# Mutations in a minibinder against a cytochrome c-type biogenesis protein

The target was the cytochrome c-type biogenesis protein H Ig-like domain-containing protein from Nitrospirales.

Target sequence: MPSLKVFGMGAGIILLGGIASYFGLAHGCSKPPTPGNIAGIIAVDPGLADKVNPSATLFIIARKSDVPFGPPLAVQRIQSPEFPFAYTLSGEDVMRPGTPFQGKITVKAKLDADGTVGTQPGDLEGQYGKNPATVGQTEAVDITLNTLH

Starting binder sequence: SKKEKKKRLRKKVERFFRRFVKAMEDDDDDDEALEEAFEDIMEELGPDDYEIFWDIFLELYFEYLARKARR

Computed backbone of the complex, before any changes:
């Protein structure tokens, strides 16, 4: 194969450390992992179901786990979601185009009646229980909205 | 006061957000200046301020995206 990944692996191994493992994953015969993605279901704690405003806005927020007080990495906003809500975060959701969507991230969700991101009385919140997630993992990144403000 | 604190933080977030937008829209952006502005702001903030800062930042971000969609 003239486009063998050997050229990419050989040129970048010392500087980029992880490139060889990505090529190794792509070589498998099973369904390839979804690189640059995470996916899951957002659900509402049954005890809070009556607190869901039908016109609320859902925010899905990912942050790099190694920069705990840094900027959000990727975000989505969904108007009037239906629960359980299936979602995917990918490189298309990064706030600054060209930012790599990779590595370990923390994922949380907020449901807000007035469409603001800031926490206010009546907002619901939850996070992935096994944070940090790894971008490209096959395990679902499920979130239960289980905190009422 | 908490209300006065949020007003002060919003002005800081607005200044930082303008630099962030410039970096997004300019091919020849100045990432070093953006990082310096971020570090200066974070040194002034206490731990309780970080979440509020980024919440305001995201509000401005979604407002910006909505304005871009109308153009």
């Amino acid at each position: 194969m003239p486009s063998l990944k050997v050229f990419g692996m050989g040129a970048g191994i010392i500087l980029l450390g992880g490139i060889a493992s990505y090529f190794g994953l792509a070589h498998g015969c099973s369904k390839p992992p979804t690189p640059g993605n995470i996916a899951g279901i957002i659900a509402v704690d049954p005890g809070l179901a009556d607190k869901v405003n039908p016109s609320a806005t859902l925010f899905i927020i990912a942050r790099k786990s190694d920069v705990p007080f840094g900027p959000p990495l990727a975000v989505q906003r969904i108007q009037s979601p239906e629960f359980p809500f299936a979602y995917t975060l990918s490189g298309e959701d990064v706030m600054r185009p060209g930012t790599p969507f990779q590595g370990k991230i923390t994922v949380k969700a907020k449901l807000d009646a007035d469409g603001t991101v800031g926490t206010q009385p009546g907002d619901l919140e939850g996070q992935y229980g096994k944070n940090p997630a790894t971008v490209g993992q096959t395990e679902a990144v499920d979130i239960t909205l289980n905190t009422l403000h | 006061s908490k209300k006065e604190k949020k007003k002060r933080l919003r002005k800081k977030v607005e200044r930082f957000f303008r630099r962030f937008v410039k970096a997004m829209e300019d091919d020849d952006d100045d990432d070093e200046a953006l990082e310096e502005a971020f570090e200066d702001i974070m040194e002034e903030l206490g731990p309780d301020d970080y979440e509020i800062f980024w919440d305001i930042f995201l509000e401005l971000y979604f407002e910006y995206l909505a304005r871009k969609a109308r153009r």

All structures and binding effects described here were computed rather than measured, and however reasonable they seem, they remain predictions.

## Asparagine in place of Pro47, lysine in place of Tyr50

This pair of binder mutations ranked higher than the starting design. Pro47, in helix 3, had made no steady target contact, whereas asparagine lay against target Phe69. Lysine kept the tyrosine's contact with that residue, although binder Trp54 lost target Arg63. Fuller coverage of Phe69 may explain the gain, and both mutations entered the parent sequence.

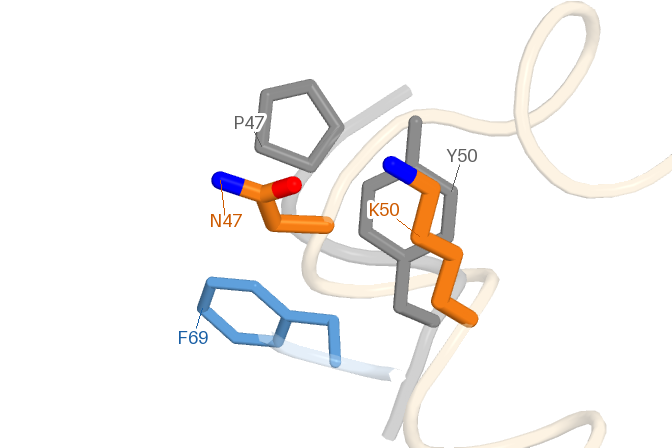
Lysine in place of Tyr50 and asparagine in place of Pro47 beside target Phe69, with old side chains gray, new ones orange and target residues blue. In every panel, a dashed line is a polar contact in that particular model; a bond that most other predictions lack is treated as absent in the text.

## Glycine in place of Asp55, alanine in place of Phe62

The variant was predicted to be strongly deleterious and could not be placed reliably on the target. Asp55 had rested on target Val117 and Gly118, and Phe62 on target Phe59, Val75, Arg77 and Val117. Truncating both probably uncovered this largely nonpolar surface, and glycine may also have loosened the helix.

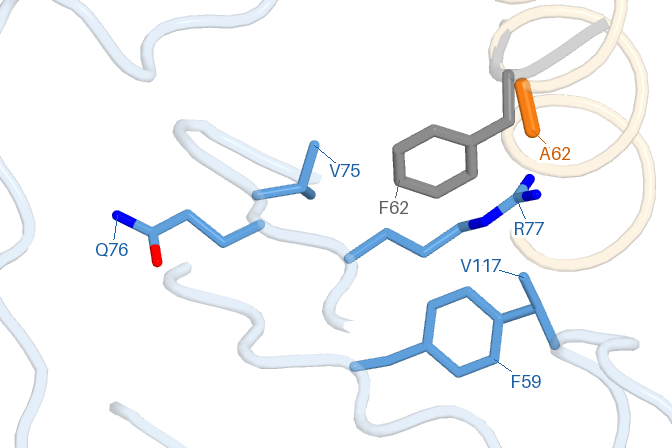
Alanine in place of Phe62, superimposed on the parent's pose, with target Phe59, Val75, Arg77 and Val117.

## Isoleucine, lysine, valine and leucine in place of Met24, Leu34, Phe38 and Phe62

These mutations ranked far lower, yielding no dependable binding geometry. In the parent, Met24 had contacted target Arg96 and Pro97, Leu34 had grazed Arg96, and Phe38 had met target Pro71. Removing two aromatic rings or putting a positive charge near Arg96 could each have contributed.

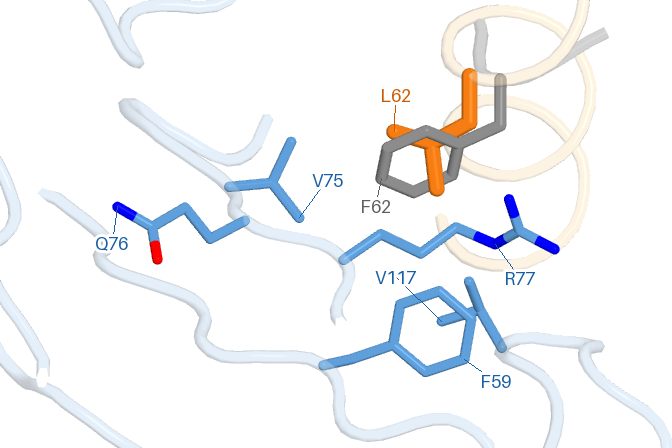
Leucine in place of Phe62, with target Phe59, Val75, Arg77 and Val117.

## Histidine in place of Asn47, phenylalanine in place of Glu51

A large destabilization of the complex was predicted. Histidine maintained the contact with target Phe69, and phenylalanine added one that Glu51 had lacked, while binder Phe62 lost target Val117. These modest changes did not explain the size of the penalty.

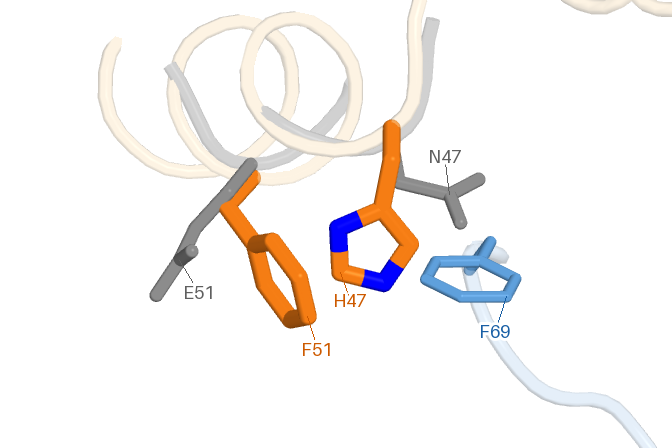
Histidine in place of Asn47 and phenylalanine in place of Glu51 beside target Phe69, with the parent superimposed on the new pose.

## Arginine, phenylalanine, tyrosine and aspartate in place of Phe20, Met42, Asn47 and Glu59

The combination ranked lower than the parent sequence. Phe20 had lain against target Met95 and Arg96; arginine instead brought a like charge close to Arg96, suggesting repulsion. Binder Met24 and Phe38 also lost target Arg96 and Pro71, respectively. Phe42 and Tyr47 met target Phe69, and Asp59 added target Thr116 and a hydrogen bond to the Val117 backbone, apparently without compensating.

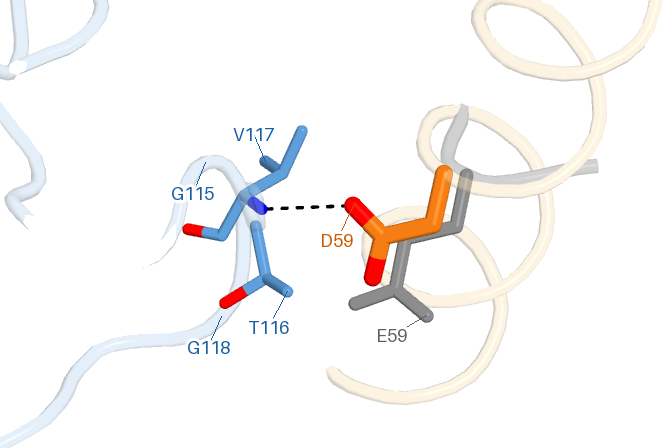
Aspartate in place of Glu59 beside target Thr116, Val117 and Gly118.

## Asparagine, glutamate, leucine and methionine in place of Lys50, Leu58, Glu59 and Phe62

This variant was predicted to be severely deleterious, and its position on the target was uncertain. Leu58 had sat among target Ile61, Pro72, Val75, Met95 and Val117, where burying a carboxylate would probably be costly. The other mutations also replaced interface residues, so the cause was not isolated.

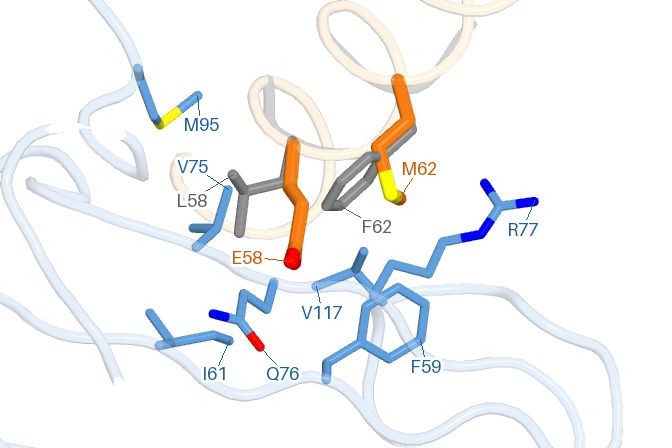
Glutamate in place of Leu58 and methionine in place of Phe62, superimposed on the parent's pose, with target Phe59, Ile61, Val75, Met95 and Val117.

## Serine in place of Ala23, Asp31, Glu51 and Glu59

The serine variant ranked much lower. Asp31's salt bridge with target Arg96 dwindled to a marginal contact, as did Glu59's packing against target Val117. Positions 23 and 51 had little or no contact before or after. The lost ion pair was a plausible cause, as was serine's weak tendency to form helices.

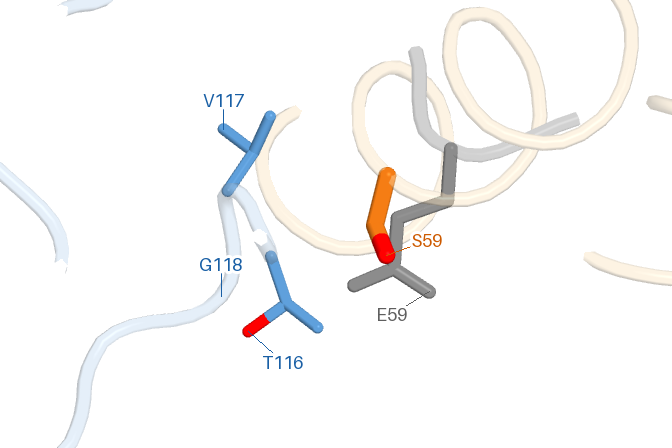
Serine in place of Glu59, with target Thr116, Val117 and Gly118.

## Arginine, leucine, serine and glutamate in place of Lys6, Asp27, Gly46 and Ala66

Together these mutations were predicted to stabilize the complex, and all joined the parent sequence. Where Ala66 had made no steady contact, glutamate formed a salt bridge with target Arg77. Arg6 only brushed target Gly118, positions 27 and 46 stayed clear, and binder Trp54 lost its hydrogen bond to target Gly70. The new ion pair was the likeliest benefit, though it was not tested alone.

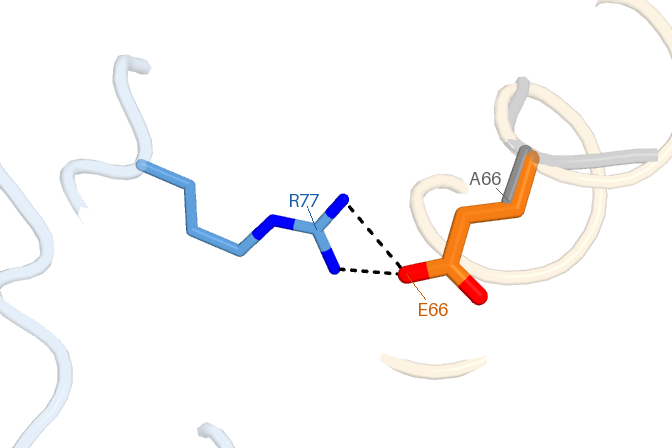
Glutamate in place of Ala66 beside target Arg77, with the parent superimposed on the new pose.

## Glutamate in place of Asp29 and Phe38, leucine in place of Met42, aspartate in place of Asn47

The predicted effect was deleterious. Phe38 had by then engaged target Ile19, Phe23 and Pro71, but glutamate merely grazed Pro71. Leu42 lost methionine's contact with target Gly70, and binder Phe16 and Phe20 lost target Phe23. A charged residue at position 38 probably suited these nonpolar partners poorly.

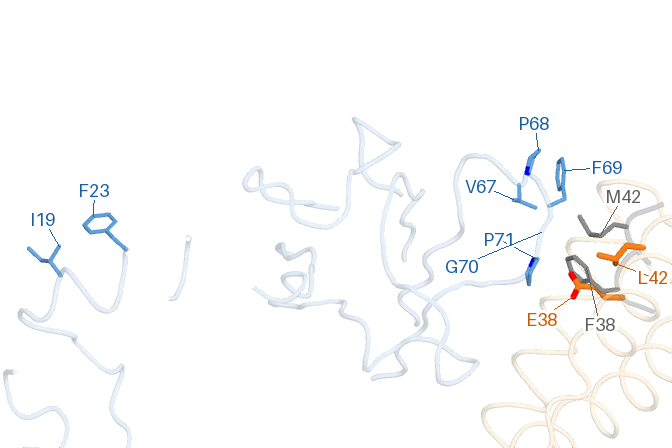
Glutamate in place of Phe38 and leucine in place of Met42, with target Ile19, Phe23, Gly70 and Pro71.

## Threonine, valine, isoleucine and asparagine in place of Met42, Phe57, Leu58 and Phe62

This variant ranked far lower, and the binder shifted on the target. Of the phenylalanine's partners, Asn62 retained only target Arg77. Val57 lost target Met95, Thr42 lost target Gly70, and Ile58 exchanged target Met95 and Val117 for Phe59. Reduced hydrophobic bulk along helix 3 may have allowed the slip.

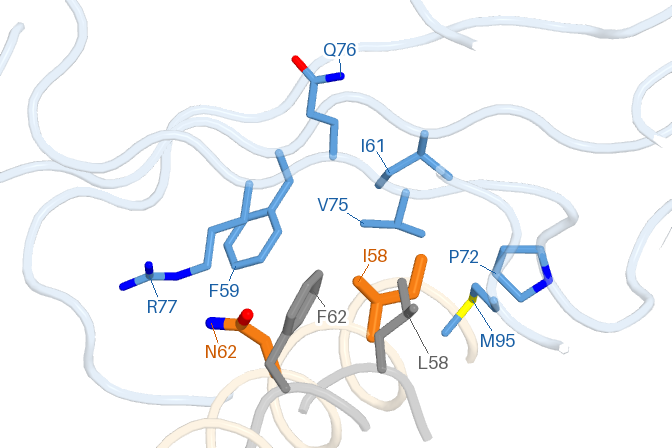
Isoleucine in place of Leu58 and asparagine in place of Phe62, with target Phe59, Ile61, Val75, Arg77 and Met95.

## Asparagine, glutamate, asparagine and tryptophan in place of Phe20, Phe38, Trp54 and Asp55

The mutations were predicted to destabilize the complex greatly. Trp54 had covered target Gly70, Pro71 and Pro72 while hydrogen bonding to the Phe69 backbone; asparagine offered only a bond to the Gly70 backbone. Asn20 scarcely reached the target, and Glu38 lost target Ile19 and Phe23. Trp55 gained target Phe59 and Ile61 but gave up a salt bridge with target Lys110. The new ring apparently could not offset these losses.

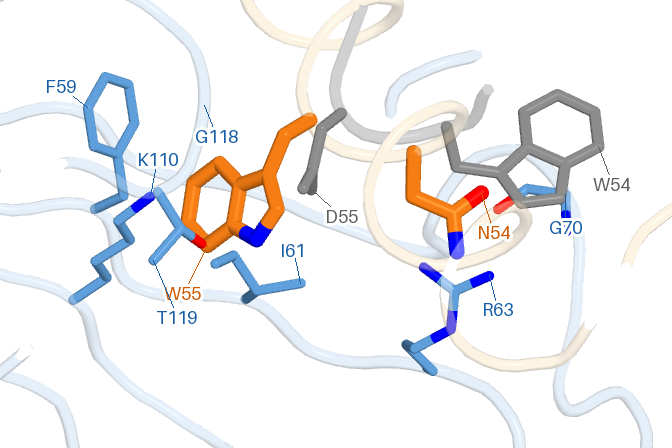
Tryptophan in place of Asp55 and asparagine in place of Trp54, with target Phe59, Ile61, Gly70 and Lys110.

## Glutamate in place of Lys2 and Asp29, aspartate in place of Glu44 and Glu66

This set ranked lower. Asp66 preserved the salt bridge with target Arg77, and the other mutated positions remained outside the interface. Binder Phe38 lost target Phe23, while Trp54 regained its bond to target Gly70. The contacts offered no clear explanation.

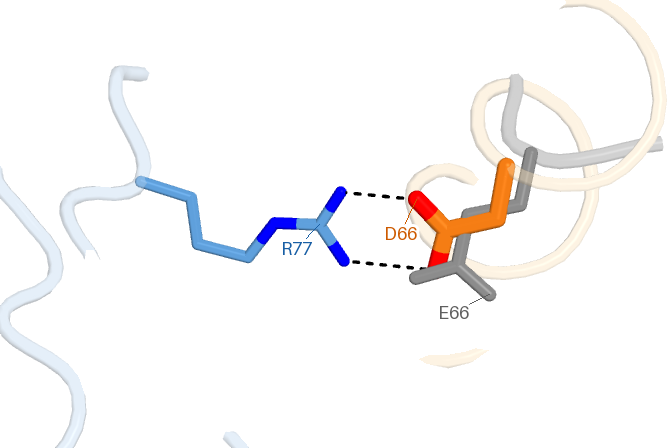
Aspartate in place of Glu66 beside target Arg77.

## Alanine in place of Glu4 and Val13, lysine in place of Glu59, aspartate in place of Glu66

The variant was predicted to be neutral, and the parent sequence was retained. Glu59 had contacted target Val117 and hydrogen bonded to the Gly118 backbone, whereas lysine only skimmed Val117. Asp66 again paired with target Arg77, and positions 4 and 13 made no steady contact. Glu59's interactions therefore appeared dispensable in this setting.

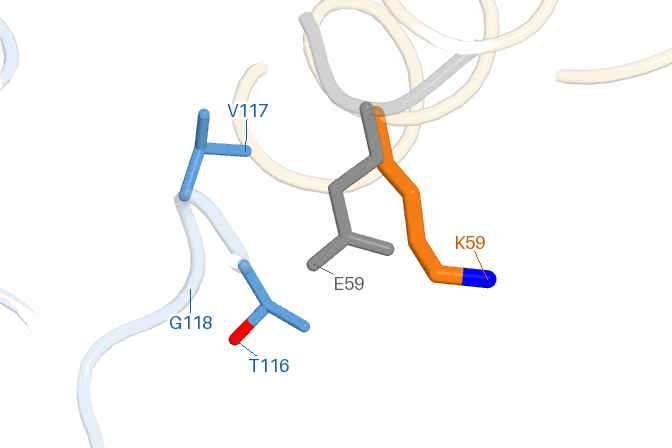
Lysine in place of Glu59, with target Thr116, Val117 and Gly118.

## Leucine in place of Phe38, tryptophan in place of Leu58 and Phe62, isoleucine in place of Tyr61

A much lower ranking followed, with no trustworthy model of the complex. Leu58 and Phe62 had shared target Val75 and Val117, where two tryptophans may have been too bulky. Isoleucine also removed a tyrosine that had contacted target Val75 and Met95 and hydrogen bonded to the latter's backbone.

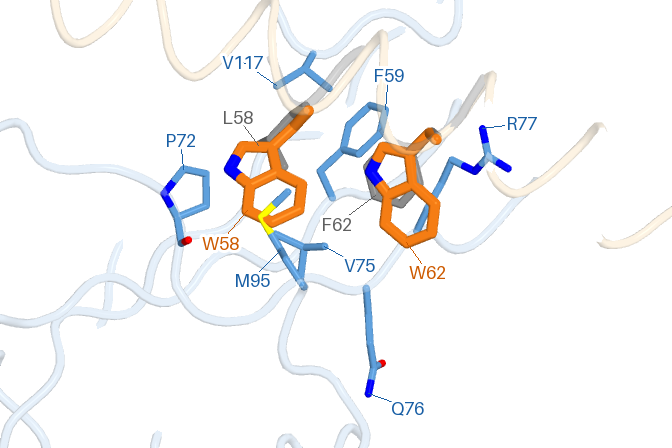
Tryptophan in place of Leu58 and Phe62, superimposed on the parent's pose, with target Phe59, Val75, Met95 and Val117.

## Methionine, leucine, phenylalanine and isoleucine in place of Phe38, Met42, Ile56 and Leu58

These mutations were predicted to be beneficial and were carried into the parent sequence. Ile58 kept all of leucine's partners, Met38 retained only target Pro71, Leu42 traded target Gly70 for a faint contact with Phe69, and position 56 stayed outside the interface. Elsewhere, binder Trp54 regained its bond to target Gly70 and Phe62 reached target Gln76, although other contacts lapsed. A subtly better fit was possible, but no single mutation could be credited.

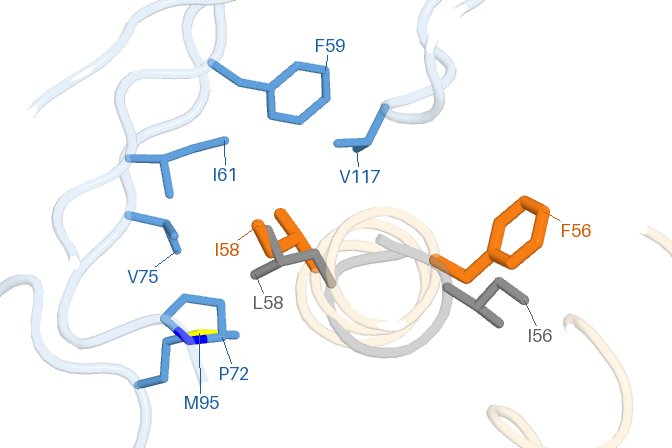
Isoleucine in place of Leu58 and phenylalanine in place of Ile56, with target Ile61, Pro72, Val75, Met95 and Val117.

## Aspartate, tyrosine, valine and tyrosine in place of Phe20, Ala23, Asn47 and Trp54

The variant ranked far lower. Tyr54 still covered target Gly70 to Pro72 but lost the Gly70 hydrogen bond, and binder Lys50 and Glu51 parted from target Phe69. Asp20 replaced packing against target Arg96 with a salt bridge and hydrogen bonded to target Tyr22. These polar gains may not have repaid the loss of nonpolar surface.

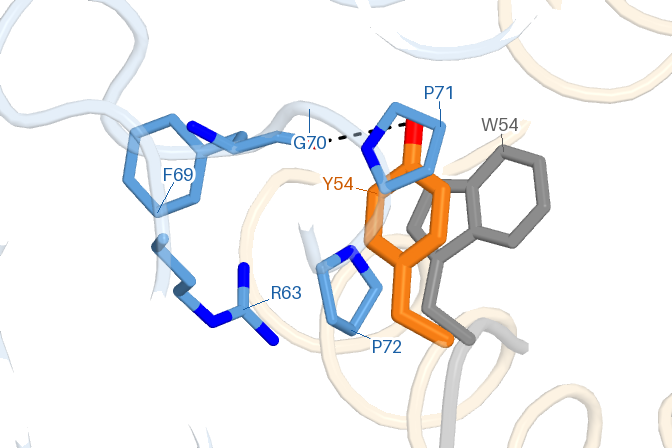
Tyrosine in place of Trp54 beside target Phe69, Gly70, Pro71 and Pro72, with the parent superimposed on the new pose.

## The resulting binder and the target's preferences

The best design carried Arg6, Leu27, Met38, Leu42, Ser46, Asn47, Lys50, Phe56, Ile58 and Glu66. It ranked far higher than the start, and its interface was predicted with confidence.

Final binder sequence: SKKEKRKRLRKKVERFFRRFVKAMEDLDDDDEALEEAMEDILEELSNDDKEIFWDFFIELYFEYLERKARR

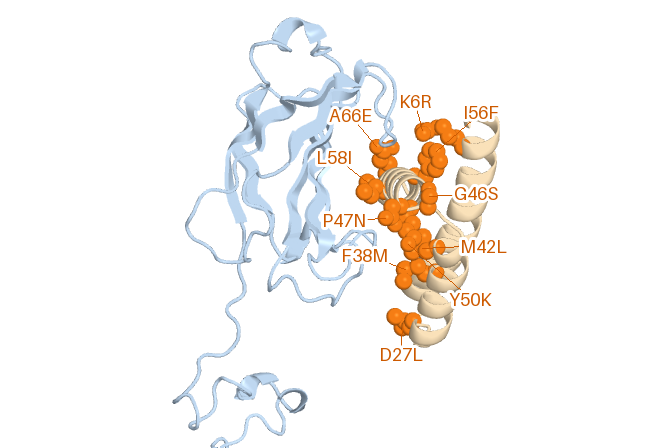
The final complex, with the target pale blue, the binder pale orange and side chains that differ from the start as orange spheres.

The predictions favored a hydrophobic face on binder helix 3: tryptophan at 54 against the target's Phe69–Pro72 loop, leucine or isoleucine at 58 among target Ile61, Val75 and Val117, aromatic rings at 57 and 61 against target Met95, and phenylalanine at 62 over target Phe59 and Val75. Every variant that replaced Phe62 ranked far lower, though each carried other mutations.

Around this face, they favored acidic residues at binder positions 31, 55 and 66, opposite target Arg96, Lys110 and Arg77, with nonpolar residues at 20, 24 and 38, and Asn47 and Lys50 beside target Phe69. They disfavored combinations that put charge at 20, 38 or 58, shrank the rings at 54 or 62, or placed tryptophan at both 58 and 62.